Target, an Hpt domain-containing protein from Oceanospirillaceae: MSTALASLKADFAATIGSVLNLDTMERLLEDTSIDFLPSLIEVFEAESAQRVENIQKNLAEKDYAALSVEAHSLKGTSATFGAEALRSLSEKIEKSAKTGDYDLVDSLVPEVPAKLEAVLDALQQFSAKLNA

Starting binder, a nanobody: EVQLVESGGRLVRTGGSLRLSCAASGFSVSSYDMGWFRQAPGKEREVVAAITANFGITTHASFVKGRFTISRDNAKNTVYLQMNSLKPEDTAVYYCAAIDWFRFGRESGVYYWGQGTQVTVSS

Here is the predicted structure of the unmutated complex.
């Protein structure tokens, strides 16, 4: 890891590291060219926005089976970026919907938009600093 | 039996256009994220473009943005790559793949590869 990357990683720990696991992000960059990272983030943003809309609709319609499927997918993509808080929340929602703990689902789903927004903000900052 | 068969690769001049096709059998192209990859001699295989199974979101590598367009025709079970404004550096074997977009870059992120089609762009 170059001196420049080490310096950026120290900055990331102070700002971004509370939202994204930086070791996971570093591994992602080793597997993906830095030029393609903005495209990967763009797809995540578009897909996760749609999944949150679907989760909210499924909750309103009490379609907990469909809600569990959406939460499962959000858990997987959150894991890709090391977004542990969102991944953990998605996992709890998925499990609660599967086991019939619908009161817990109702209390957890409202937390999703704010946690997703924090992840998207952190990803935008990560991408912007790497391209600067 | 799963198969991805690319076609349409040929010799074209700089500035020319070409459309690659990827016909799938044994699975539905709408069930997987689909991608186009390329490998030039002496280089690693790289992602060119992808289209997601969920919501049909497309994205393209920065070097082909504005020049290449991925698309999917579910009725024909076929994925396309429209290539415009071709340059000599686009010369490569082009591969179609069924992938998991968020796990790409690893062998575990690719479910099926095609055999490839050669594109050669002359000066």
């Amino acid at each position: 890891m170059s001196t420049a990357l080490a310096s950026l990683k120290a900055d990331f720990a102070a700002t971004i590291g509370s939202v994204l696991n930086l070791d996971t992000m570093e591994r992602l960059l080793e597997d993906t060219s830095i030029d393609f990272l903005p495209s990967l983030i763009e797809v995540f943003e578009a897909e996760s926005a749609q999944r949150v809309e679907n989760i909210q609709k499924n909750l309103a319609e009490k379609d907990y089976a469909a809600l569990s499927v959406e939460a499962h997918s959000l858990k997987g993509t959150s894991a890709t970026f090391g977004a542990e808080a969102l991944r953990s929340l998605s996992e709890k929602i998925e499990k609660s919907a599967k086991t019939g703990d619908y009161d817990l689902v109702d209390s957890l789903v409202p937390e999703v938009p704010a946690k997703l927004e924090a992840v998207l903000d952190a990803l935008q900052q990560f991408s912007a600093k790497l391209n600067a | 039996e799963v198969q991805l068969v690319e076609s349409g690769g040929r010799l074209v001049r700089t500035g020319g256009s070409l459309r690659l096709s990827c016909a799938a059998s044994g699975f539905s192209v709408s069930s997987y994220d689909m991608g186009w990859f390329r490998q030039a001699p002496g280089k690693e295989r790289e992602v060119v473009a992808a289209i997601t199974a969920n919501f049909g979101i497309t994205t393209h590598a920065s070097f082909v943005k504005g020049r290449f367009t991925i698309s999917r025709d579910n009725a024909k079970n076929t994925v396309y790559l429209q290539m415009n404004s071709l340059k000599p550096e686009d010369t490569a074997v082009y591969y179609c793949a069924a992938i998991d977009w968020f796990r790409f870059g690893r062998e575990s992120g690719v479910y099926y590869w095609g055999q490839g089609t050669q594109v050669t762009v002359s000066s």

The site is mostly helical. It has a largely nonpolar patch (target Phe36, Leu40, Val43, Phe44, Thr77, Thr80 and Phe81), along with polar residues that include Asp31, Asp35, Ser39, Glu47, Gln50 and Arg51. Numbering is sequential along each chain and follows no antibody scheme. All structures and outcomes here are model predictions, untested by experiment.

## Thr59Lys

The threonine 59 to lysine mutant in CDR2, modelled with the target, is seemingly a weaker binder than the start. Threonine hydrogen-bonds to target Ser39 and rests against Ser39 and Val43. The mutant cannot be placed reliably, so its contacts offer no explanation. Thr59 stays.

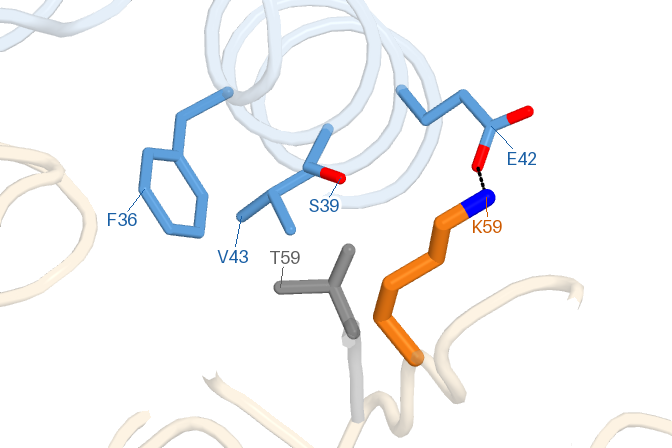
Threonine 59 (gray) to lysine (orange), with target Phe36, Ser39, Glu42 and Val43 (blue). These views use one predicted model apiece and draw its polar contacts as dashes; the text follows the consensus of the predictions, so the two can differ.

## Phe102Trp

In CDR3, phenylalanine 102 to tryptophan is predicted to be affinity-neutral. Both rings contact target Phe44, Thr77, Thr80 and Phe81, but tryptophan gives up Leu40, Val43, Glu47 and a backbone hydrogen bond to Thr80. Its broader aromatic face may compensate. Phe102 is retained.

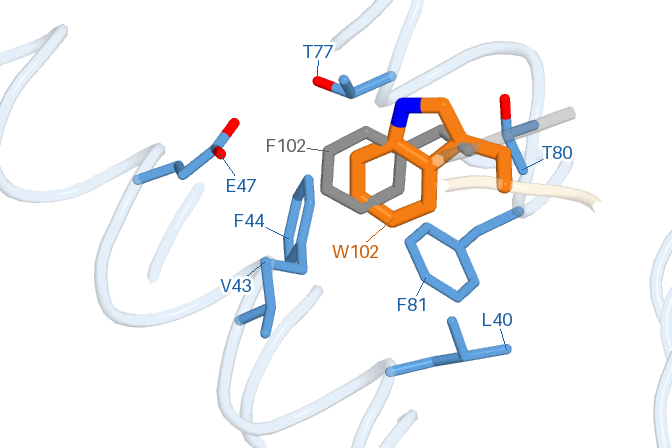
Phenylalanine 102 to tryptophan, with target Phe44, Thr77, Thr80 and Phe81.

## Arg106Asn

Once arginine 106 to asparagine is introduced in CDR3, the modelled interaction is about as strong as before. A hydrogen bond to target Asp31 replaces the salt bridge, suggesting that the positive charge is dispensable. The mutation is not kept.

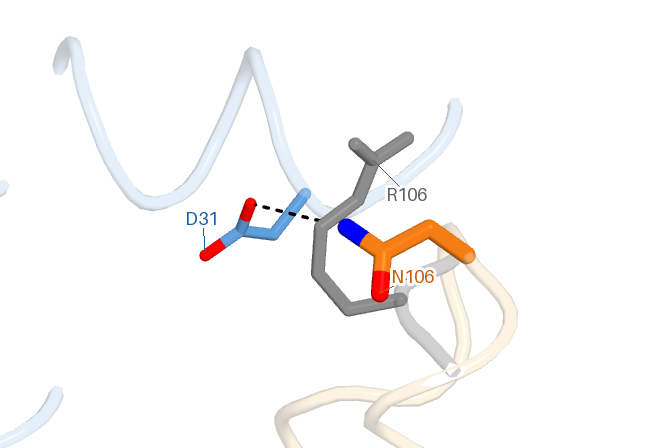
Arginine 106 to asparagine near target Asp31, with the old binder overlaid on the new pose.

## Arg106Lys

With arginine 106 to lysine, binding holds steady, per the model. Lysine still lies against target Asp31 and trades the salt bridge for a hydrogen bond to the Glu30 backbone, apparently an even exchange. The start remains the running best.

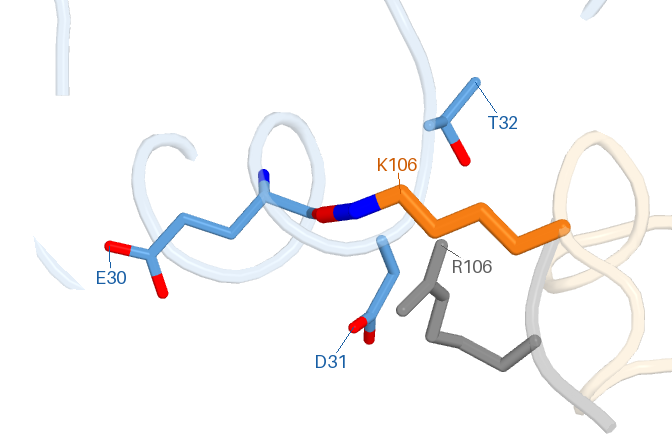
Arginine 106 to lysine near target Glu30, Asp31 and Thr32, with the old binder overlaid on the new pose.

## Asn54Asp

The binder's CDR2 is changed by asparagine 54 to aspartate, and predicted binding improves. Asparagine only grazes target Glu47 and Arg51, whereas aspartate forms a salt bridge with Arg51. Adding an ion pair with almost no change in size probably accounts for the gain. This mutant becomes the running best.

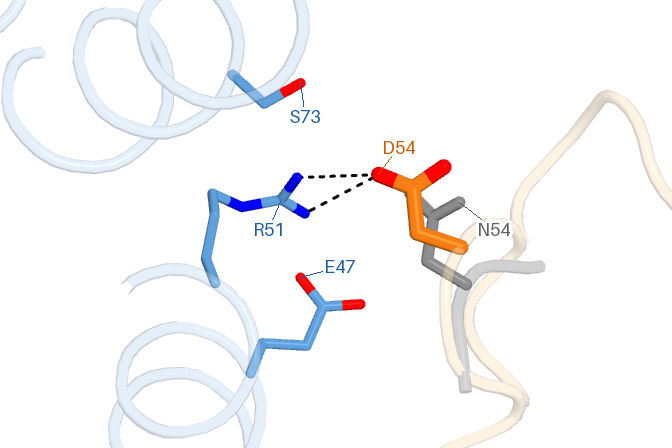
Binder asparagine 54 to aspartate, with target Glu47, Arg51 and Ser73.

## Asp54Pro

The aspartate 54 to proline mutant appears, in the model, to be a weaker binder. Uncharged proline makes only glancing contact with target Arg51. Losing the salt bridge is the likely cost, and proline may also constrain the loop. Asp54 stays.

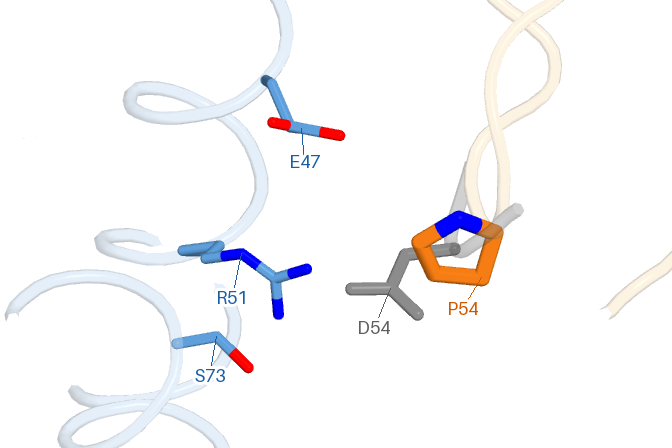
Aspartate 54 to proline, with target Glu47, Arg51 and Ser73.

## Arg106Tyr

Arginine 106 to tyrosine is computed to be an affinity-neutral change. Tyrosine lies along target Asp31, Thr32 and Ser33 and hydrogen-bonds to the Ser33 backbone. These gains may be offset by the lost salt bridge and by binder Asp54 sitting near the similarly charged target Glu47. Arg106 is retained.

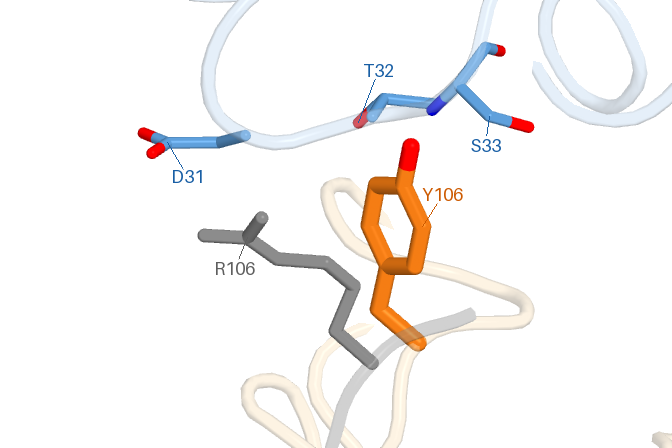
Arginine 106 to tyrosine near target Asp31, Thr32 and Ser33, with the old binder overlaid on the new pose.

## Phe104Val

Once phenylalanine 104 to valine is introduced in CDR3, the predicted interaction strengthens. Phenylalanine leans on target Phe36, while valine has no consistent partner in this model. Binder Trp101 picks up a contact with target Ser39, but the contacts do not clearly explain the improvement. Val104 is carried forward.

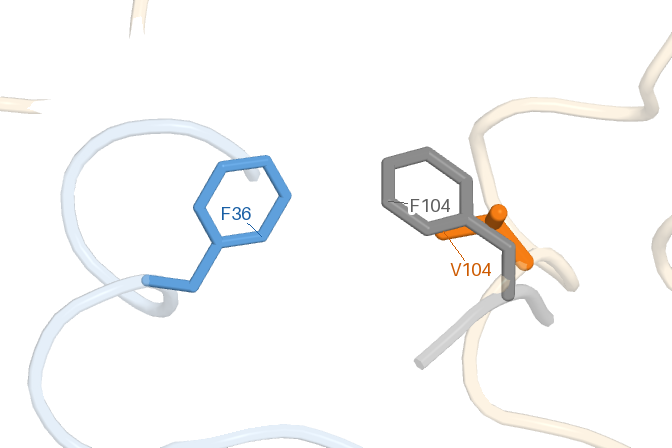
Phenylalanine 104 to valine, with target Phe36.

## Trp101Ile

With tryptophan 101 to isoleucine in CDR3, binding rises, per the model. Tryptophan spans target Phe36, Ser39, Leu40 and Val43. Isoleucine keeps only Leu40 and Val43, while binder Thr59 gains packing against target Phe36 and Ser39. A compact hydrophobic side chain may satisfy the aliphatic pair while leaving room for Thr59. Ile101 joins the running best.

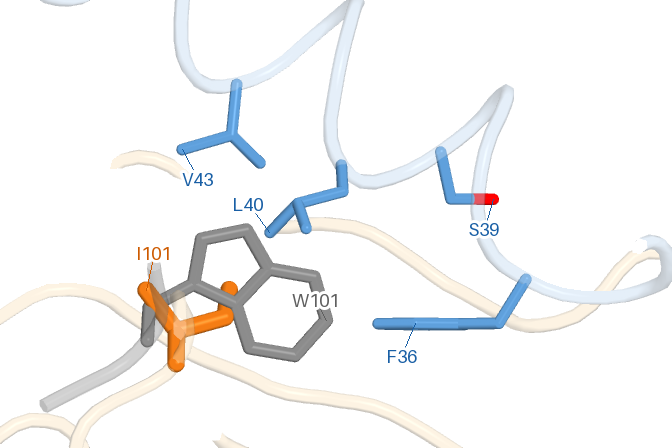
Tryptophan 101 to isoleucine, with target Phe36, Ser39, Leu40 and Val43.

## Phe102Leu

The binder is changed by phenylalanine 102 to leucine, and predicted binding suffers. Leucine still reaches target Thr77, Thr80 and Phe81 but misses Phe44, and binder Ile101 loses target Leu40. Although binder Thr52 gains a hydrogen bond to target Glu47, an aromatic ring that extends to Phe44 seems to matter more. Phe102 stays.

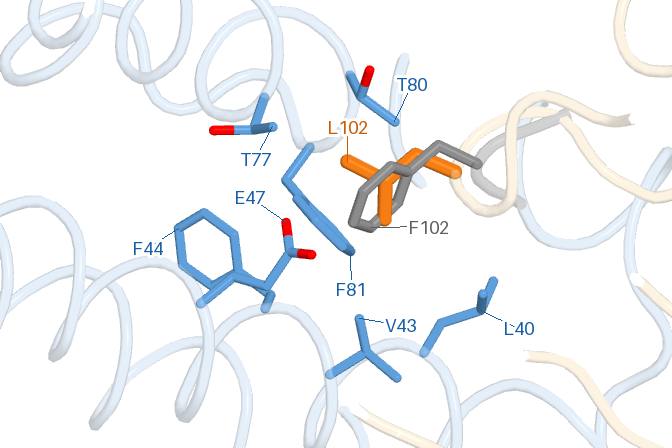
Phenylalanine 102 to leucine, with target Leu40, Phe44, Thr77, Thr80 and Phe81.

## Ile57Thr

The isoleucine 57 to threonine mutant in CDR2, modelled in the complex, is seemingly a stronger binder. Threonine keeps contact with target Val43 and Glu47, drops Ala46 and adds a hydrogen bond to Glu47. Its hydroxyl plausibly suits that carboxylate better than a pure hydrocarbon does. Hydrogen bonds also appear between binder Thr52 and target Glu47, and between the backbones of binder Ser62 and target Asp35. Thr57 is carried forward.

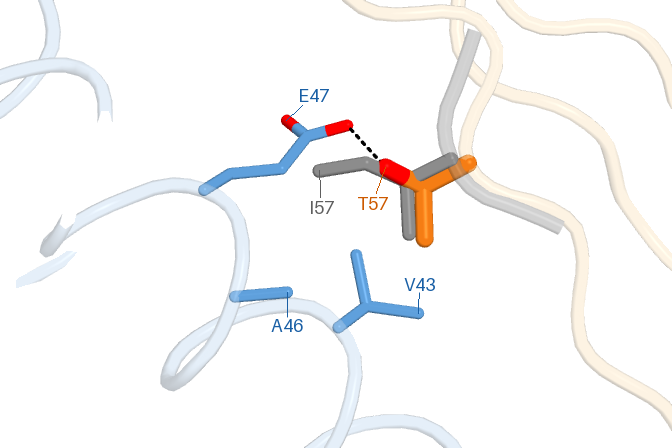
Isoleucine 57 to threonine, with target Val43, Ala46 and Glu47.

## Asp54Trp

Aspartate 54 to tryptophan is predicted to reduce affinity. The salt bridge to target Arg51 disappears, and the large ring merely brushes the target's Asn54 and Glu70. Bulk seems a poor substitute for an ion pair on this polar surface, and Asp54 stays.

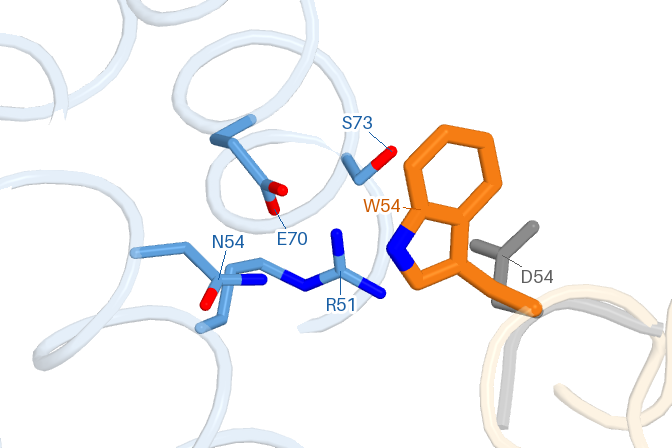
Binder aspartate 54 to tryptophan, with target Arg51, Asn54, Glu70 and Ser73.

## Phe55His

Once phenylalanine 55 to histidine is introduced in CDR2, the modelled interaction weakens sharply. Phenylalanine lies across target Glu47, Gln50 and Arg51, while histidine reaches only the first two. The smaller, more polar ring probably covers their aliphatic stems less well. Binder Asp54 also comes close to the negative charge of target Glu47, and binder Ser62 and Phe63 lose contacts with target Asp35. Phe55 is retained.

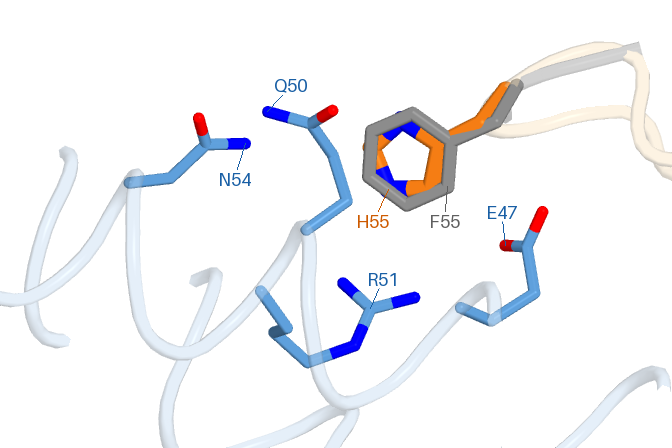
Phenylalanine 55 to histidine, with target Glu47, Gln50 and Arg51.

## Thr52Ala

With threonine 52 to alanine in CDR2, binding drops, per the model. Alanine still touches target Glu47 but lacks the hydroxyl that hydrogen-bonds to it, a likely cause of the decline. Contacts with target Asp35 and Leu40 are lost too, and a new bond from the binder's Phe55 backbone to Glu47 apparently cannot compensate. Thr52 stays.

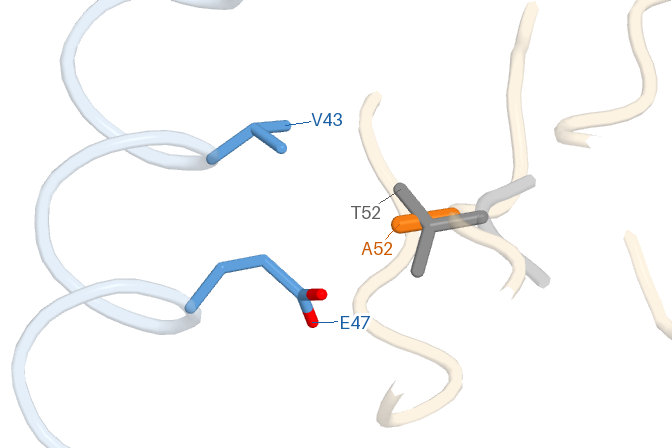
Threonine 52 to alanine, with target Val43 and Glu47.

## Phe55Thr

The binder is changed by phenylalanine 55 to threonine, and a large loss of predicted binding follows. Threonine hydrogen-bonds to target Glu47 but leaves Gln50 and Arg51, while binder Thr57 loses its hold on target Val43 and Glu47. A small polar group seems unable to replace the broad nonpolar ring. The running best is unchanged.

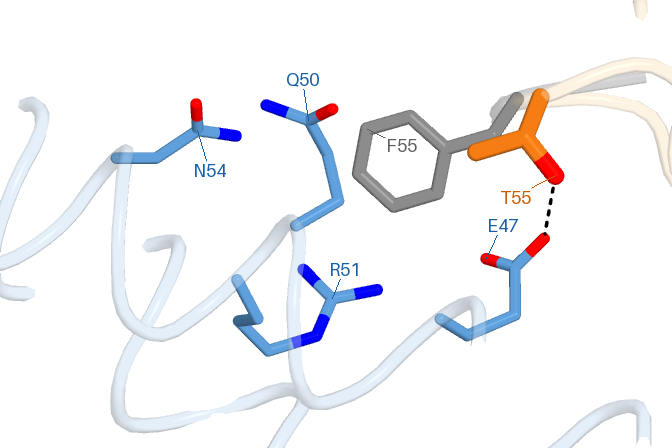
Phenylalanine 55 to threonine, with target Glu47, Gln50 and Arg51.

## Phe102Tyr

The phenylalanine 102 to tyrosine mutant, as modelled, is seemingly no different as a binder. Tyrosine loses target Val43 but preserves Leu40, Phe44, Thr77, Thr80 and Phe81, consistent with the aromatic ring being the important feature. Phe102 is retained.

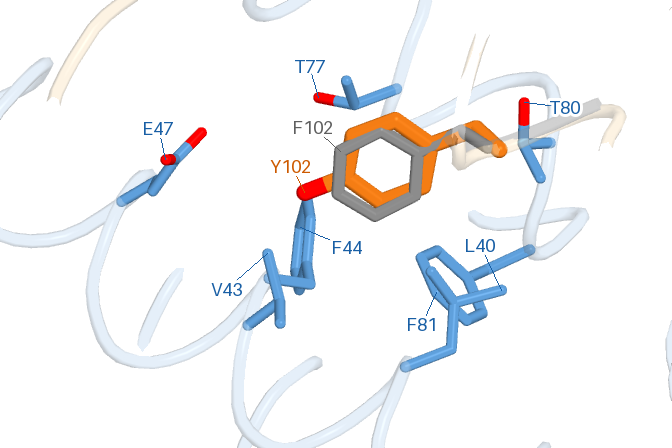
Phenylalanine 102 to tyrosine, with target Leu40, Phe44, Thr77, Thr80 and Phe81.

## Ile101Asn

Isoleucine 101 to asparagine is computed to reduce affinity greatly. Isoleucine sits against target Leu40, whereas asparagine hardly meets Leu40 or Val43. An amide is probably ill suited to these side chains, which offer it no hydrogen bonds. Binder Ser62 and Phe63 also lose contacts with target Asp35. Ile101 stays.

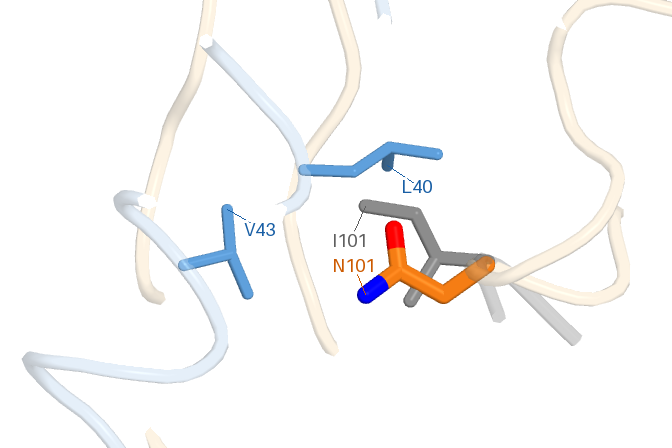
Isoleucine 101 to asparagine, with target Leu40 and Val43.

## Asp54Lys

Once aspartate 54 to lysine is introduced, the predicted interaction persists at about the same strength. Lysine sits near the positive charge of target Arg51, aspartate's former partner, and binder Phe55 loses contact with that arginine. New salt bridges, from Lys54 to target Glu70 and from binder Lys65 to target Glu42, may balance these costs. Asp54 is retained.

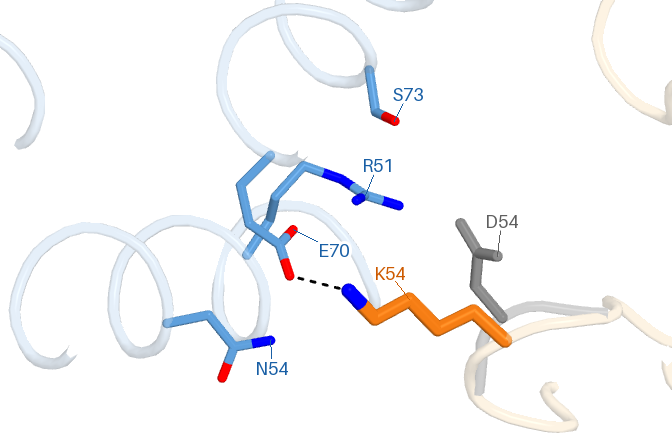
Aspartate 54 to lysine, with target Arg51, Glu70 and Ser73.

## The final design and the target's preferences

The overall best design: EVQLVESGGRLVRTGGSLRLSCAASGFSVSSYDMGWFRQAPGKEREVVAAITADFGTTTHASFVKGRFTISRDNAKNTVYLQMNSLKPEDTAVYYCAAIDIFRVGRESGVYYWGQGTQVTVSS

It combines asparagine 54 to aspartate, isoleucine 57 to threonine, tryptophan 101 to isoleucine and phenylalanine 104 to valine. It is predicted to bind far better than the start, and its interface is modelled with confidence.

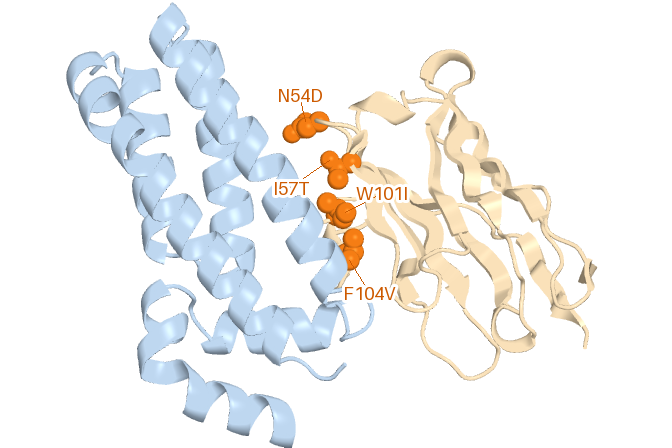
The final complex, with the target pale blue, the binder pale orange and the side chains that differ from the start as orange spheres.

In CDR3, the predictions favor a compact hydrophobic residue at 101 against target Leu40, and an aromatic ring at 102 against target Phe44 and Phe81, where phenylalanine, tyrosine and tryptophan serve about equally. Valine is preferred to phenylalanine at 104 for unclear reasons, and 106 tolerates every replacement tried.

In CDR2, they favor phenylalanine at 55 across target Glu47, Gln50 and Arg51, with threonines at 52 and 57 hydrogen-bonding to Glu47. Binder position 54 does best with a salt bridge, either from aspartate to target Arg51 or from lysine to target Glu70. Binder Thr59 and framework residues Val47, His60, Ser62 and Phe63 extend the interface over target Asp35, Phe36 and Ser39, though no mutant tests those framework positions.

The largest predicted losses come from smaller, more polar residues at binder position 55 and from asparagine at 101. The predictions also argue against alanine at 52, the uncharged residues tried at 54, lysine at 59 and leucine at 102.